# Binder Design Problems: DUF469 Family Protein from Acidobacteriota bacterium

Target, DUF469 family protein (possibly one domain of it): MGMVKSKLKRRLRKKFHLGEFQEFGFDVSVNFKKGNGEIQFDKFWNAFIGEIEKNGLVCGGGGDYNGWQVFVTSERKFASPTSSDKERIRIWLESCFEVENCKVGEFLDAWNDPKWNY
Starting design, a minibinder: MKIVDLQESSIEEVAEALREELKDNPKVKVRLDGKRLSVRAGDMLAFIRVPDPDEDRSLRVLLVLDEENKELWMIARYV

Modelled complex:
């Protein structure tokens, strides 16, 4: 059997986001209080995306009026959010009127995690 | 379950591609507001926030719509 692939040339590590080119992200789960209407939900969404932008982050996700699942990564190529970024987002969400509770997950590989295999 | 996996050179082209891919589902509405893209299906919402792609890179978007499990999710990355 061949050699361990973790020693790929730098070009290939960069192409496949391995080693020093790994990009990590973190999951965020949000549960919303009851009684938020469409207008309040839209305002919350814009504020949340604003907070993501303010911290040099990007995100994707989805959900409904009961809650969201969001995956957060760095805006910069070949970079990852820090533990401080994670904590700032958590604290911000906990301060929001609309939020019942939230959960911030561990860092996971934004490119190569099996979660992305569909 | 519906999975849309597409690659375009701009978020505007992603929005147009999503509208085409999902045109047969009358519940689906695609909204683009600057660098913020969202897809609504009834009471479900998917969204992304990304900068515009670099001119040498494309934006790859994965959207998952699973009406049975009431999930609608979207992520994006540069490739």

Everything below, structures and outcomes alike, was computed by a structure prediction model; no experiment has tested any of it.

## Strands 4 and 6 across the target's glycine strand

Problem: The starting design is the running best. Its A46, on strand 4, lies near the target's G61 and G62 with only slight contact. The mutation is A to E at position 46. Does this candidate improve on it?

Solution: The mutation is predicted to be strongly damaging, and the starting design remains the running best. The model no longer settles on a binding pose it trusts, so there are no new contacts to read. A likely reason is size and polarity: a long, polar side chain replaces a methyl group where the binder runs close to the target's glycines.

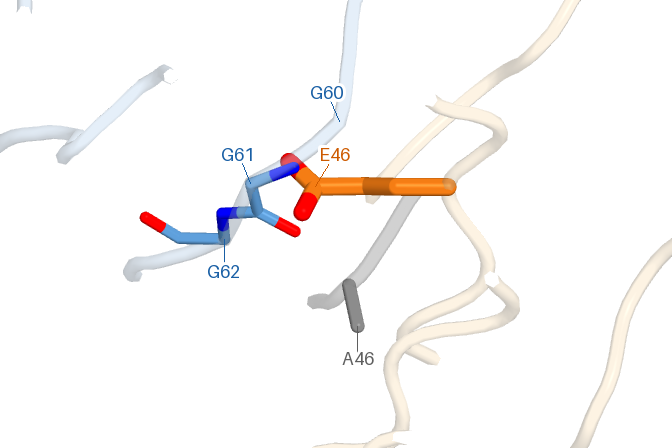
Close-up of A to E at position 46, laid onto the earlier design's pose, with target G60, G61 and G62; old side chain gray, new one orange, target residues blue. Here and below, any dashes link polar atoms that lie close in one sampled model; the text follows the consensus of the predictions, so the two can differ.

Problem: R77, on strand 6, rests against the target's W111. The mutation is R to Y at position 77, exchanging a long, charged side chain for an aromatic one. Can a ring do the same job against W111?

Solution: Predicted affinity is far lower, and the running best is unchanged. Again the model offers no pose with confidence. Since tyrosine could in principle also lie against a tryptophan, the known contact does not explain the size of the loss; the missing positive charge is one possible factor.

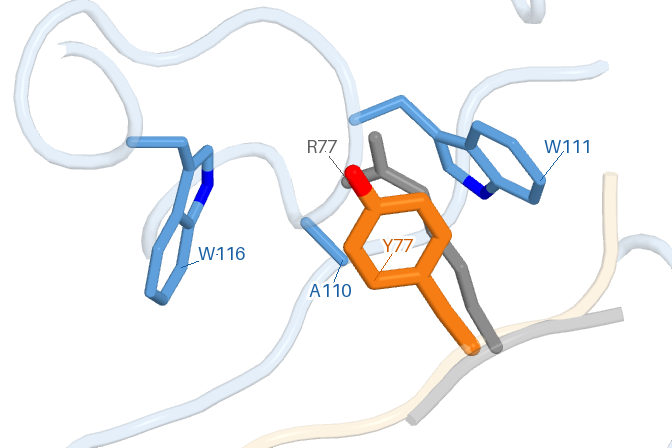
Close-up of R to Y at position 77, with target A110, W111 and W116.

Problem: F47, on strand 4, touches the target's W45, I49, C59, G61, G62, W68 and V70, and its backbone hydrogen-bonds with the backbone of G61. The mutation is F to A at position 47. How much does the ring matter?

Solution: A great deal, by this prediction: the mutation is strongly damaging, the bound pose becomes uncertain, and the running best stands. The probable reason is lost hydrophobic contact, because alanine is far too small to reach all the residues that the phenylalanine covers.

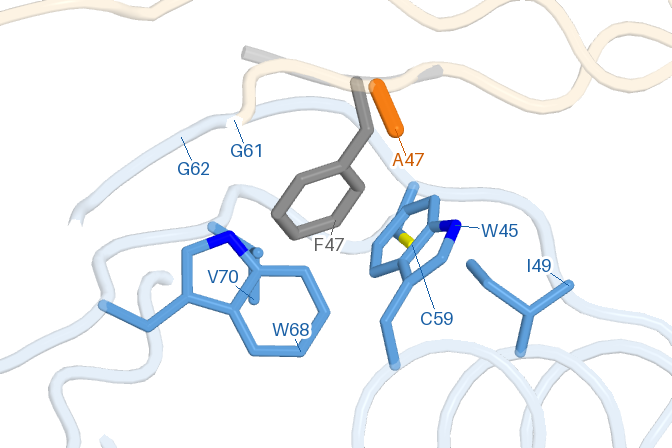
Close-up of F to A at position 47, with target W45, I49, C59, G61, G62, W68 and V70.

Problem: This candidate carries three mutations: M to S at position 44, L to S at position 45 and W to L at position 73. M44 only grazes the target's G63 and D64, L45 pairs backbone to backbone with G63, and W73 lies lightly near G61 and G62. Does the binder keep its grip?

Solution: The trio is predicted to be strongly damaging, with no trustworthy pose, so the running best is kept. Two hydrophobic side chains become small and polar and an aromatic one is lost, which probably weakens the hydrophobic character of this face. Nothing here shows which of the three does the harm.

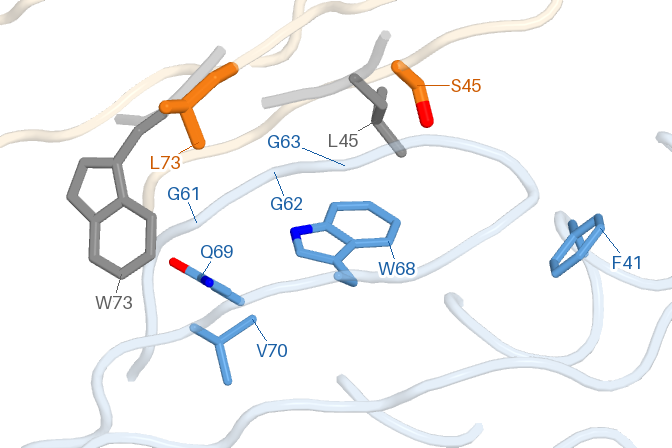
Close-up of L to S at position 45 and W to L at position 73, with target F41, G61, G62, G63, W68, Q69 and V70.

## From strand 1 to the C-terminus and back to strand 4

Problem: I3, on strand 1, has no steady contact with the target. The mutation is I to Y at position 3. Does a larger, aromatic side chain find something useful to touch?

Solution: It finds a partner, yet the mutation is merely tolerated: predicted affinity is about the same, and the running best does not change. Y3 now rests on the target's Y118, and the side chain of the binder's R77 gains a hydrogen bond to the backbone of A110. An aromatic pair is plausible chemistry, but an added contact need not bring a predicted gain.

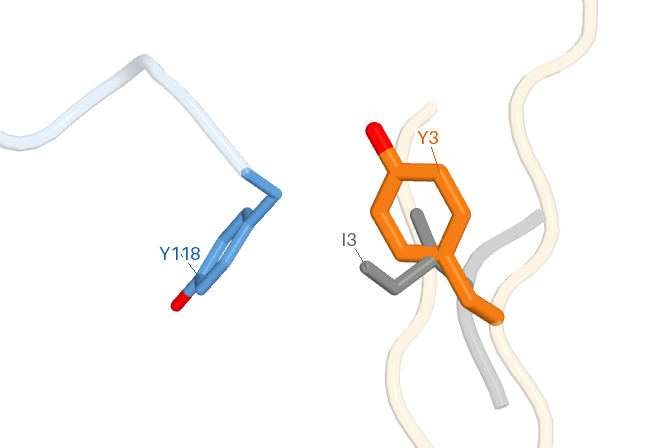
Close-up of I to Y at position 3, with target Y118.

Problem: V79, the binder's C-terminal residue, sits against the target's W111. The mutation is V to Q at position 79, putting a polar amide where a small hydrophobic side chain was. Is that a fair exchange?

Solution: It is predicted to be highly advantageous, and this candidate becomes the running best. Q79 still lies against W111, so the contacts do not account for the large gain. Glutamine can touch a ring and also form hydrogen bonds, but no such bond to the target appears.

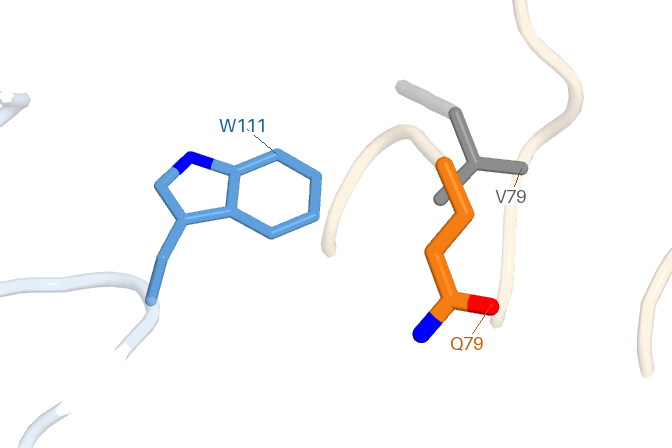
Close-up of V to Q at position 79, with target W111.

Problem: With Q79 in place, position 46 is tried again. A46 still only skims the target's G61 and G62. The mutation is A to Q at position 46, similar in length to glutamate but uncharged. Does removing the charge make a long side chain acceptable?

Solution: No; predicted affinity is far lower, the pose is again unreliable, and the running best holds. Since glutamine and glutamate both fail here, negative charge cannot be the whole problem. Size and polarity remain the likelier cause.

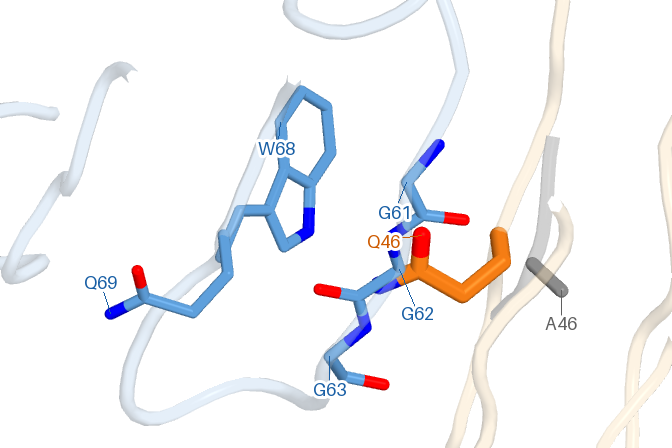
Close-up of A to Q at position 46, laid onto the earlier design's pose, with target G61, G62, G63, W68 and Q69.

Problem: R49, on strand 4, touches the target's I49 and E53, forms salt bridges with E53 and E75, and pairs through its backbone with C59. The mutation is R to D at position 49. What follows from reversing the charge?

Solution: The mutation is predicted to be damaging, though the pose survives, and the running best stays. D49 keeps the backbone pairing and still touches I49 and E53, but it now sets a negative charge beside E53. Nearby, K35 comes to rest on E53 and V50 on V58, while P51 leaves V58. Repulsion in place of attraction is the likely reason.

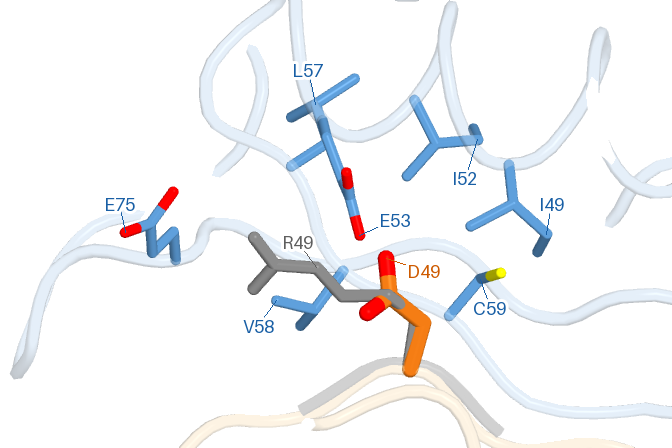
Close-up of R to D at position 49, with target I49, I52, E53, L57, V58, C59 and E75.

## The D43 loop, strand 3 and strand 6

Problem: D43, in the loop before strand 4, lies against the target's Y65. The mutation is D to A at position 43. Is the acid needed, or only something to touch the tyrosine?

Solution: The mutation is predicted to be strongly damaging, and the running best is unchanged. Yet A43 still touches Y65, and the only listed loss is F47's contact with the target's F48. These contacts do not explain so large a drop. The loss of the acidic group may matter in a way they do not show.

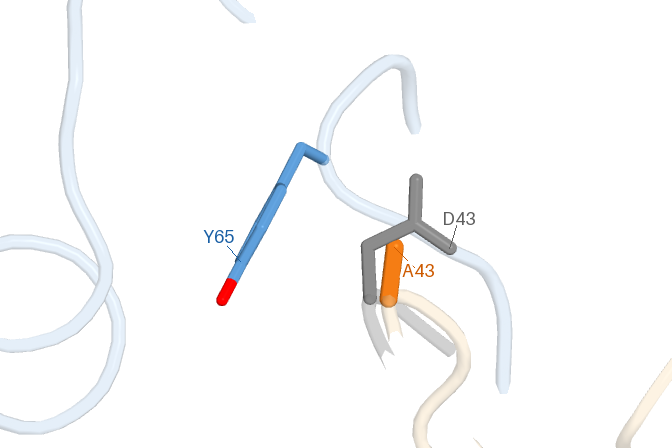
Close-up of D to A at position 43, with target Y65.

Problem: L72, on strand 6, pairs backbone to backbone with the target's G63. The mutation is L to I at position 72, which changes the shape of the side chain but not its hydrophobic nature. Does shape alone count?

Solution: The mutation is predicted to be advantageous, and this candidate becomes the running best. The backbone pairing remains, and I72 now also touches G63 with its side chain. Isoleucine is branched close to the backbone, a form that generally suits strands, which may contribute.

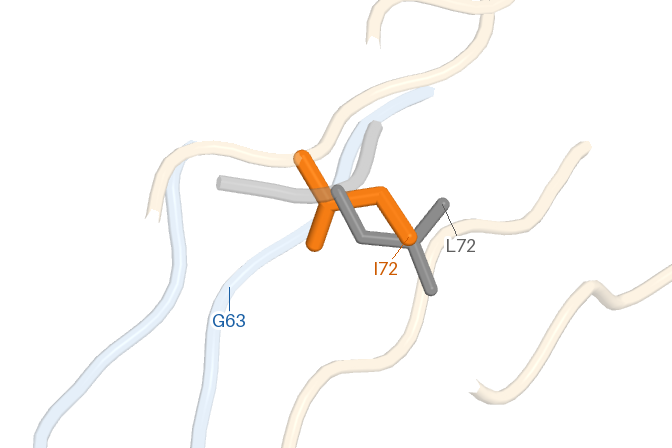
Close-up of L to I at position 72, with target G63.

Problem: I75, on strand 6, touches the target's F71 and W116. The mutation is I to M at position 75, giving a longer, more flexible hydrophobic side chain. Does it serve as well?

Solution: It is tolerated: predicted affinity hardly moves, and the running best remains. M75 keeps W116 but gives up F71, while the binder's R40 gains a salt bridge with D42. Because the mutation preserves hydrophobic character, a neutral result is reasonable.

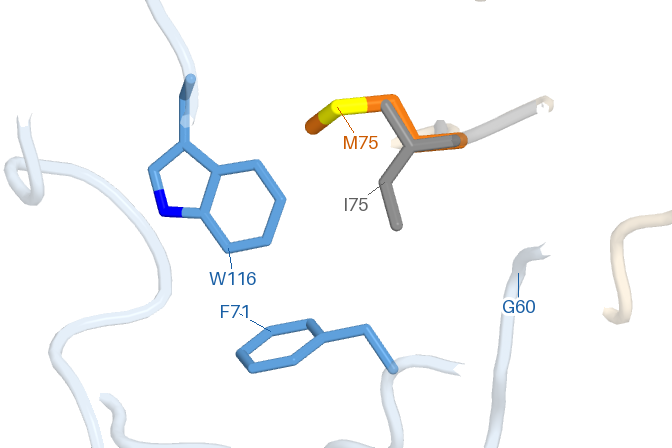
Close-up of I to M at position 75, with target G60, F71 and W116.

Problem: R40, on strand 3, makes only faint contact with the target's Y65. The mutation is R to K at position 40, from one positive side chain to another. Does the choice matter?

Solution: Hardly; the mutation is predicted to be tolerated, and the running best carries on. K40 forms a salt bridge with the target's E38. The positive charge is kept, which probably explains why so little changes.

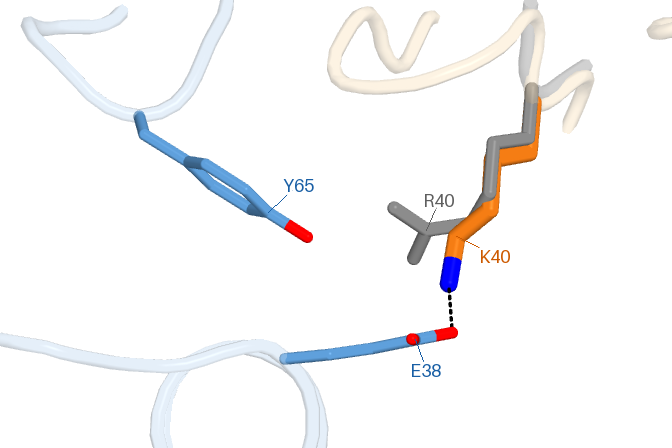
Close-up of R to K at position 40, with target E38 and Y65.

## Mutations made together, from the D43 loop to the C-terminus

Problem: Three mutations arrive at once: P to A at position 51, K to R at position 70 and I to L at position 75. P51 touches the target's V58 and E75, K70 has no steady contact, and I75 touches F71 and W116. What do they do together?

Solution: Together they are predicted to be advantageous, and this candidate becomes the running best. A51 keeps only E75, R70 forms a salt bridge with D64, and L75 touches G60 and W116. R57 now rests on K77, D43 comes near the like-charged D64, and D52 loses both a backbone hydrogen bond to E75 and its proximity to that acid. The new salt bridge is an attractive explanation, but the gain belongs to the set.

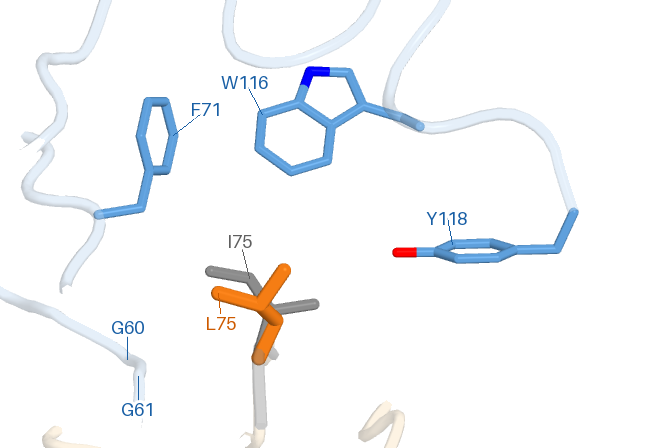
Close-up of I to L at position 75, with target G60, G61, F71, W116 and Y118.

Problem: The next candidate combines D to V at position 43, L to Q at position 45 and Q to I at position 79. D43 touches the target's Y65 and sits near D64, L45 touches the target's W45 and pairs through its backbone with G63, and Q79 lies against W111. Can all three change?

Solution: Predicted affinity is far lower, no pose is reliable, and the running best is retained. The set removes an acid, puts a polar side chain against a tryptophan, and returns a hydrophobic one to position 79. Any of these could contribute; their shares cannot be separated.

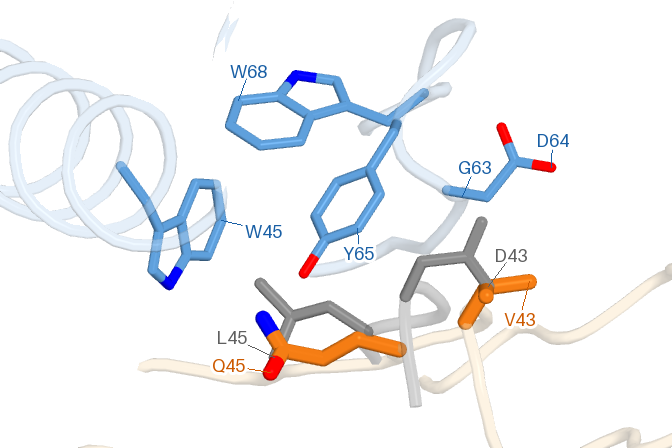
Close-up of L to Q at position 45 and D to V at position 43, with target W45, G63, D64, Y65 and W68.

Problem: Here the mutations are M to P at position 1, A to G at position 17 and L to I at position 45. M1 and A17 have no steady contact with the target; L45 touches W45 and pairs with G63. Does the interface notice?

Solution: Barely: the set is predicted to be tolerated, and the running best stays. P1 and G17 still touch nothing, and I45 keeps both of its predecessor's contacts. One hydrophobic side chain replacing another of equal size plausibly leaves the interface undisturbed.

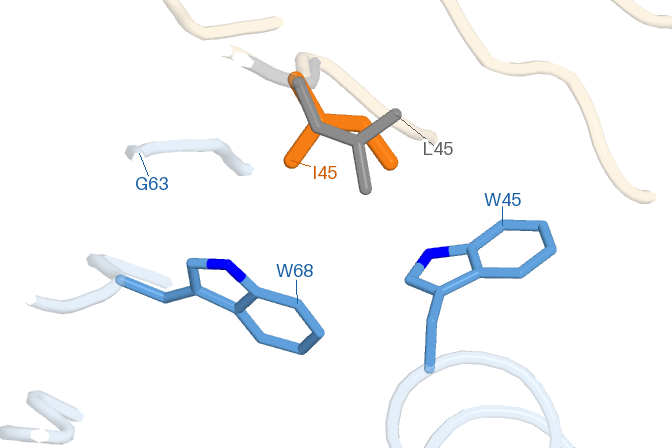
Close-up of L to I at position 45, with target W45, G63 and W68.

## Loop positions 55 and 43

Problem: E55, in the loop between strands 4 and 5, has no steady contact with the target. The mutation is E to P at position 55, removing a charge and stiffening the backbone. Does it reach the interface indirectly?

Solution: The mutation is predicted to be tolerated, leaving the running best in place. P55 touches nothing on the target either, though the binder's V64 gains contact with Y118. With no direct contact to lose, a neutral outcome is unsurprising.

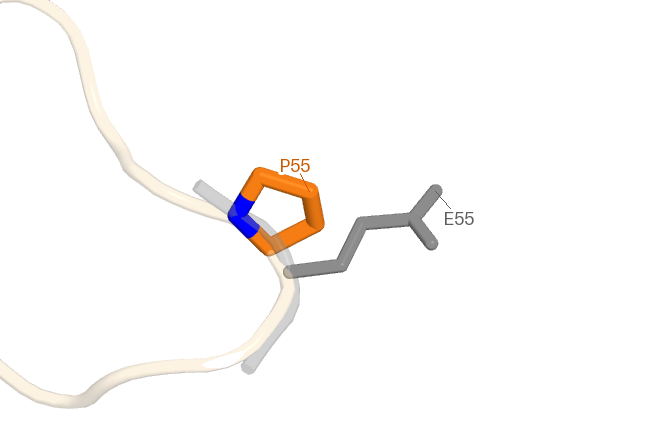
Close-up of E to P at position 55, with no target residue near enough to be drawn.

Problem: D43 touches the target's Y65 and sits near the like-charged D64. The mutation is D to E at position 43, which keeps the acid but lengthens the side chain. Is that closer to the alanine case or to no change?

Solution: Closer to no change: the mutation is predicted to be tolerated, and the running best is kept. E43 still touches Y65, and the close approach to D64 is no longer seen. That an acid is tolerated where alanine was not suggests that the acidic group matters.

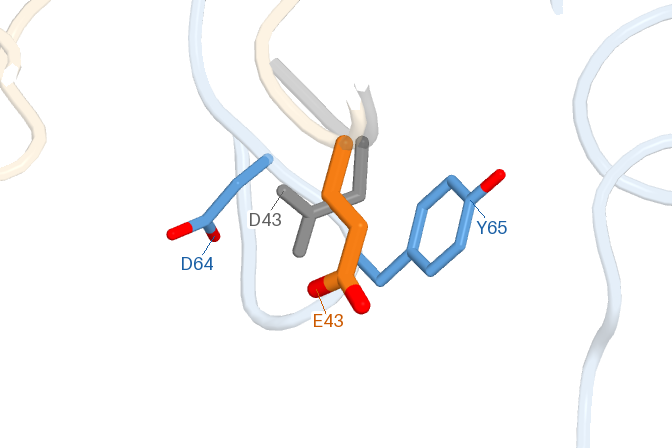
Close-up of D to E at position 43, with target D64 and Y65.

## The best design

The overall best is the running best that carries Q79, I72, A51, R70 and L75. Its predicted affinity is far higher than the starting design's, and its modelled interface is confident.

Best design: MKIVDLQESSIEEVAEALREELKDNPKVKVRLDGKRLSVRAGDMLAFIRVADPDEDRSLRVLLVLDEENREIWMLARYQ

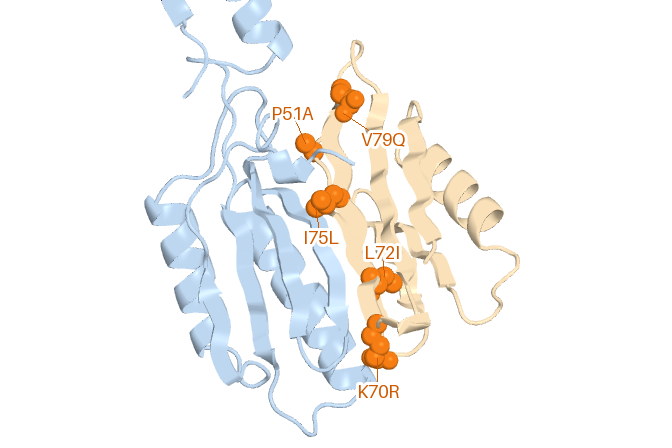
The whole complex, target pale blue and binder pale orange, with side chains that differ from the starting design as orange spheres.

## What this target wants from a binder

The predictions favor a large aromatic side chain at position 47, set among the target's W45, I49, W68 and V70. Beside it, position 46 should stay small, since both long polar side chains tried there are strongly damaging. Position 45 accepts leucine or isoleucine; polar replacements appear only in failed combinations, so the case against them is suggestive.

The target's acids call for positive charge. Arginine at position 49 suits E53, and aspartate there is damaging. Either arginine or lysine serves at position 40, near E38 and D42. Arginine at position 70 meets D64, though its benefit was never isolated. Position 43 is the exception: it favors an acid beside Y65, for reasons the contacts leave open.

On strand 6, the predictions favor isoleucine at position 72 and a hydrophobic side chain at position 75, against W116. Near W111, they favor keeping arginine at position 77 and glutamine at position 79, although contacts alone explain neither preference. Above all, avoid bulk against the glycine strand, negative charge beside E53, and the loss of the ring at position 47.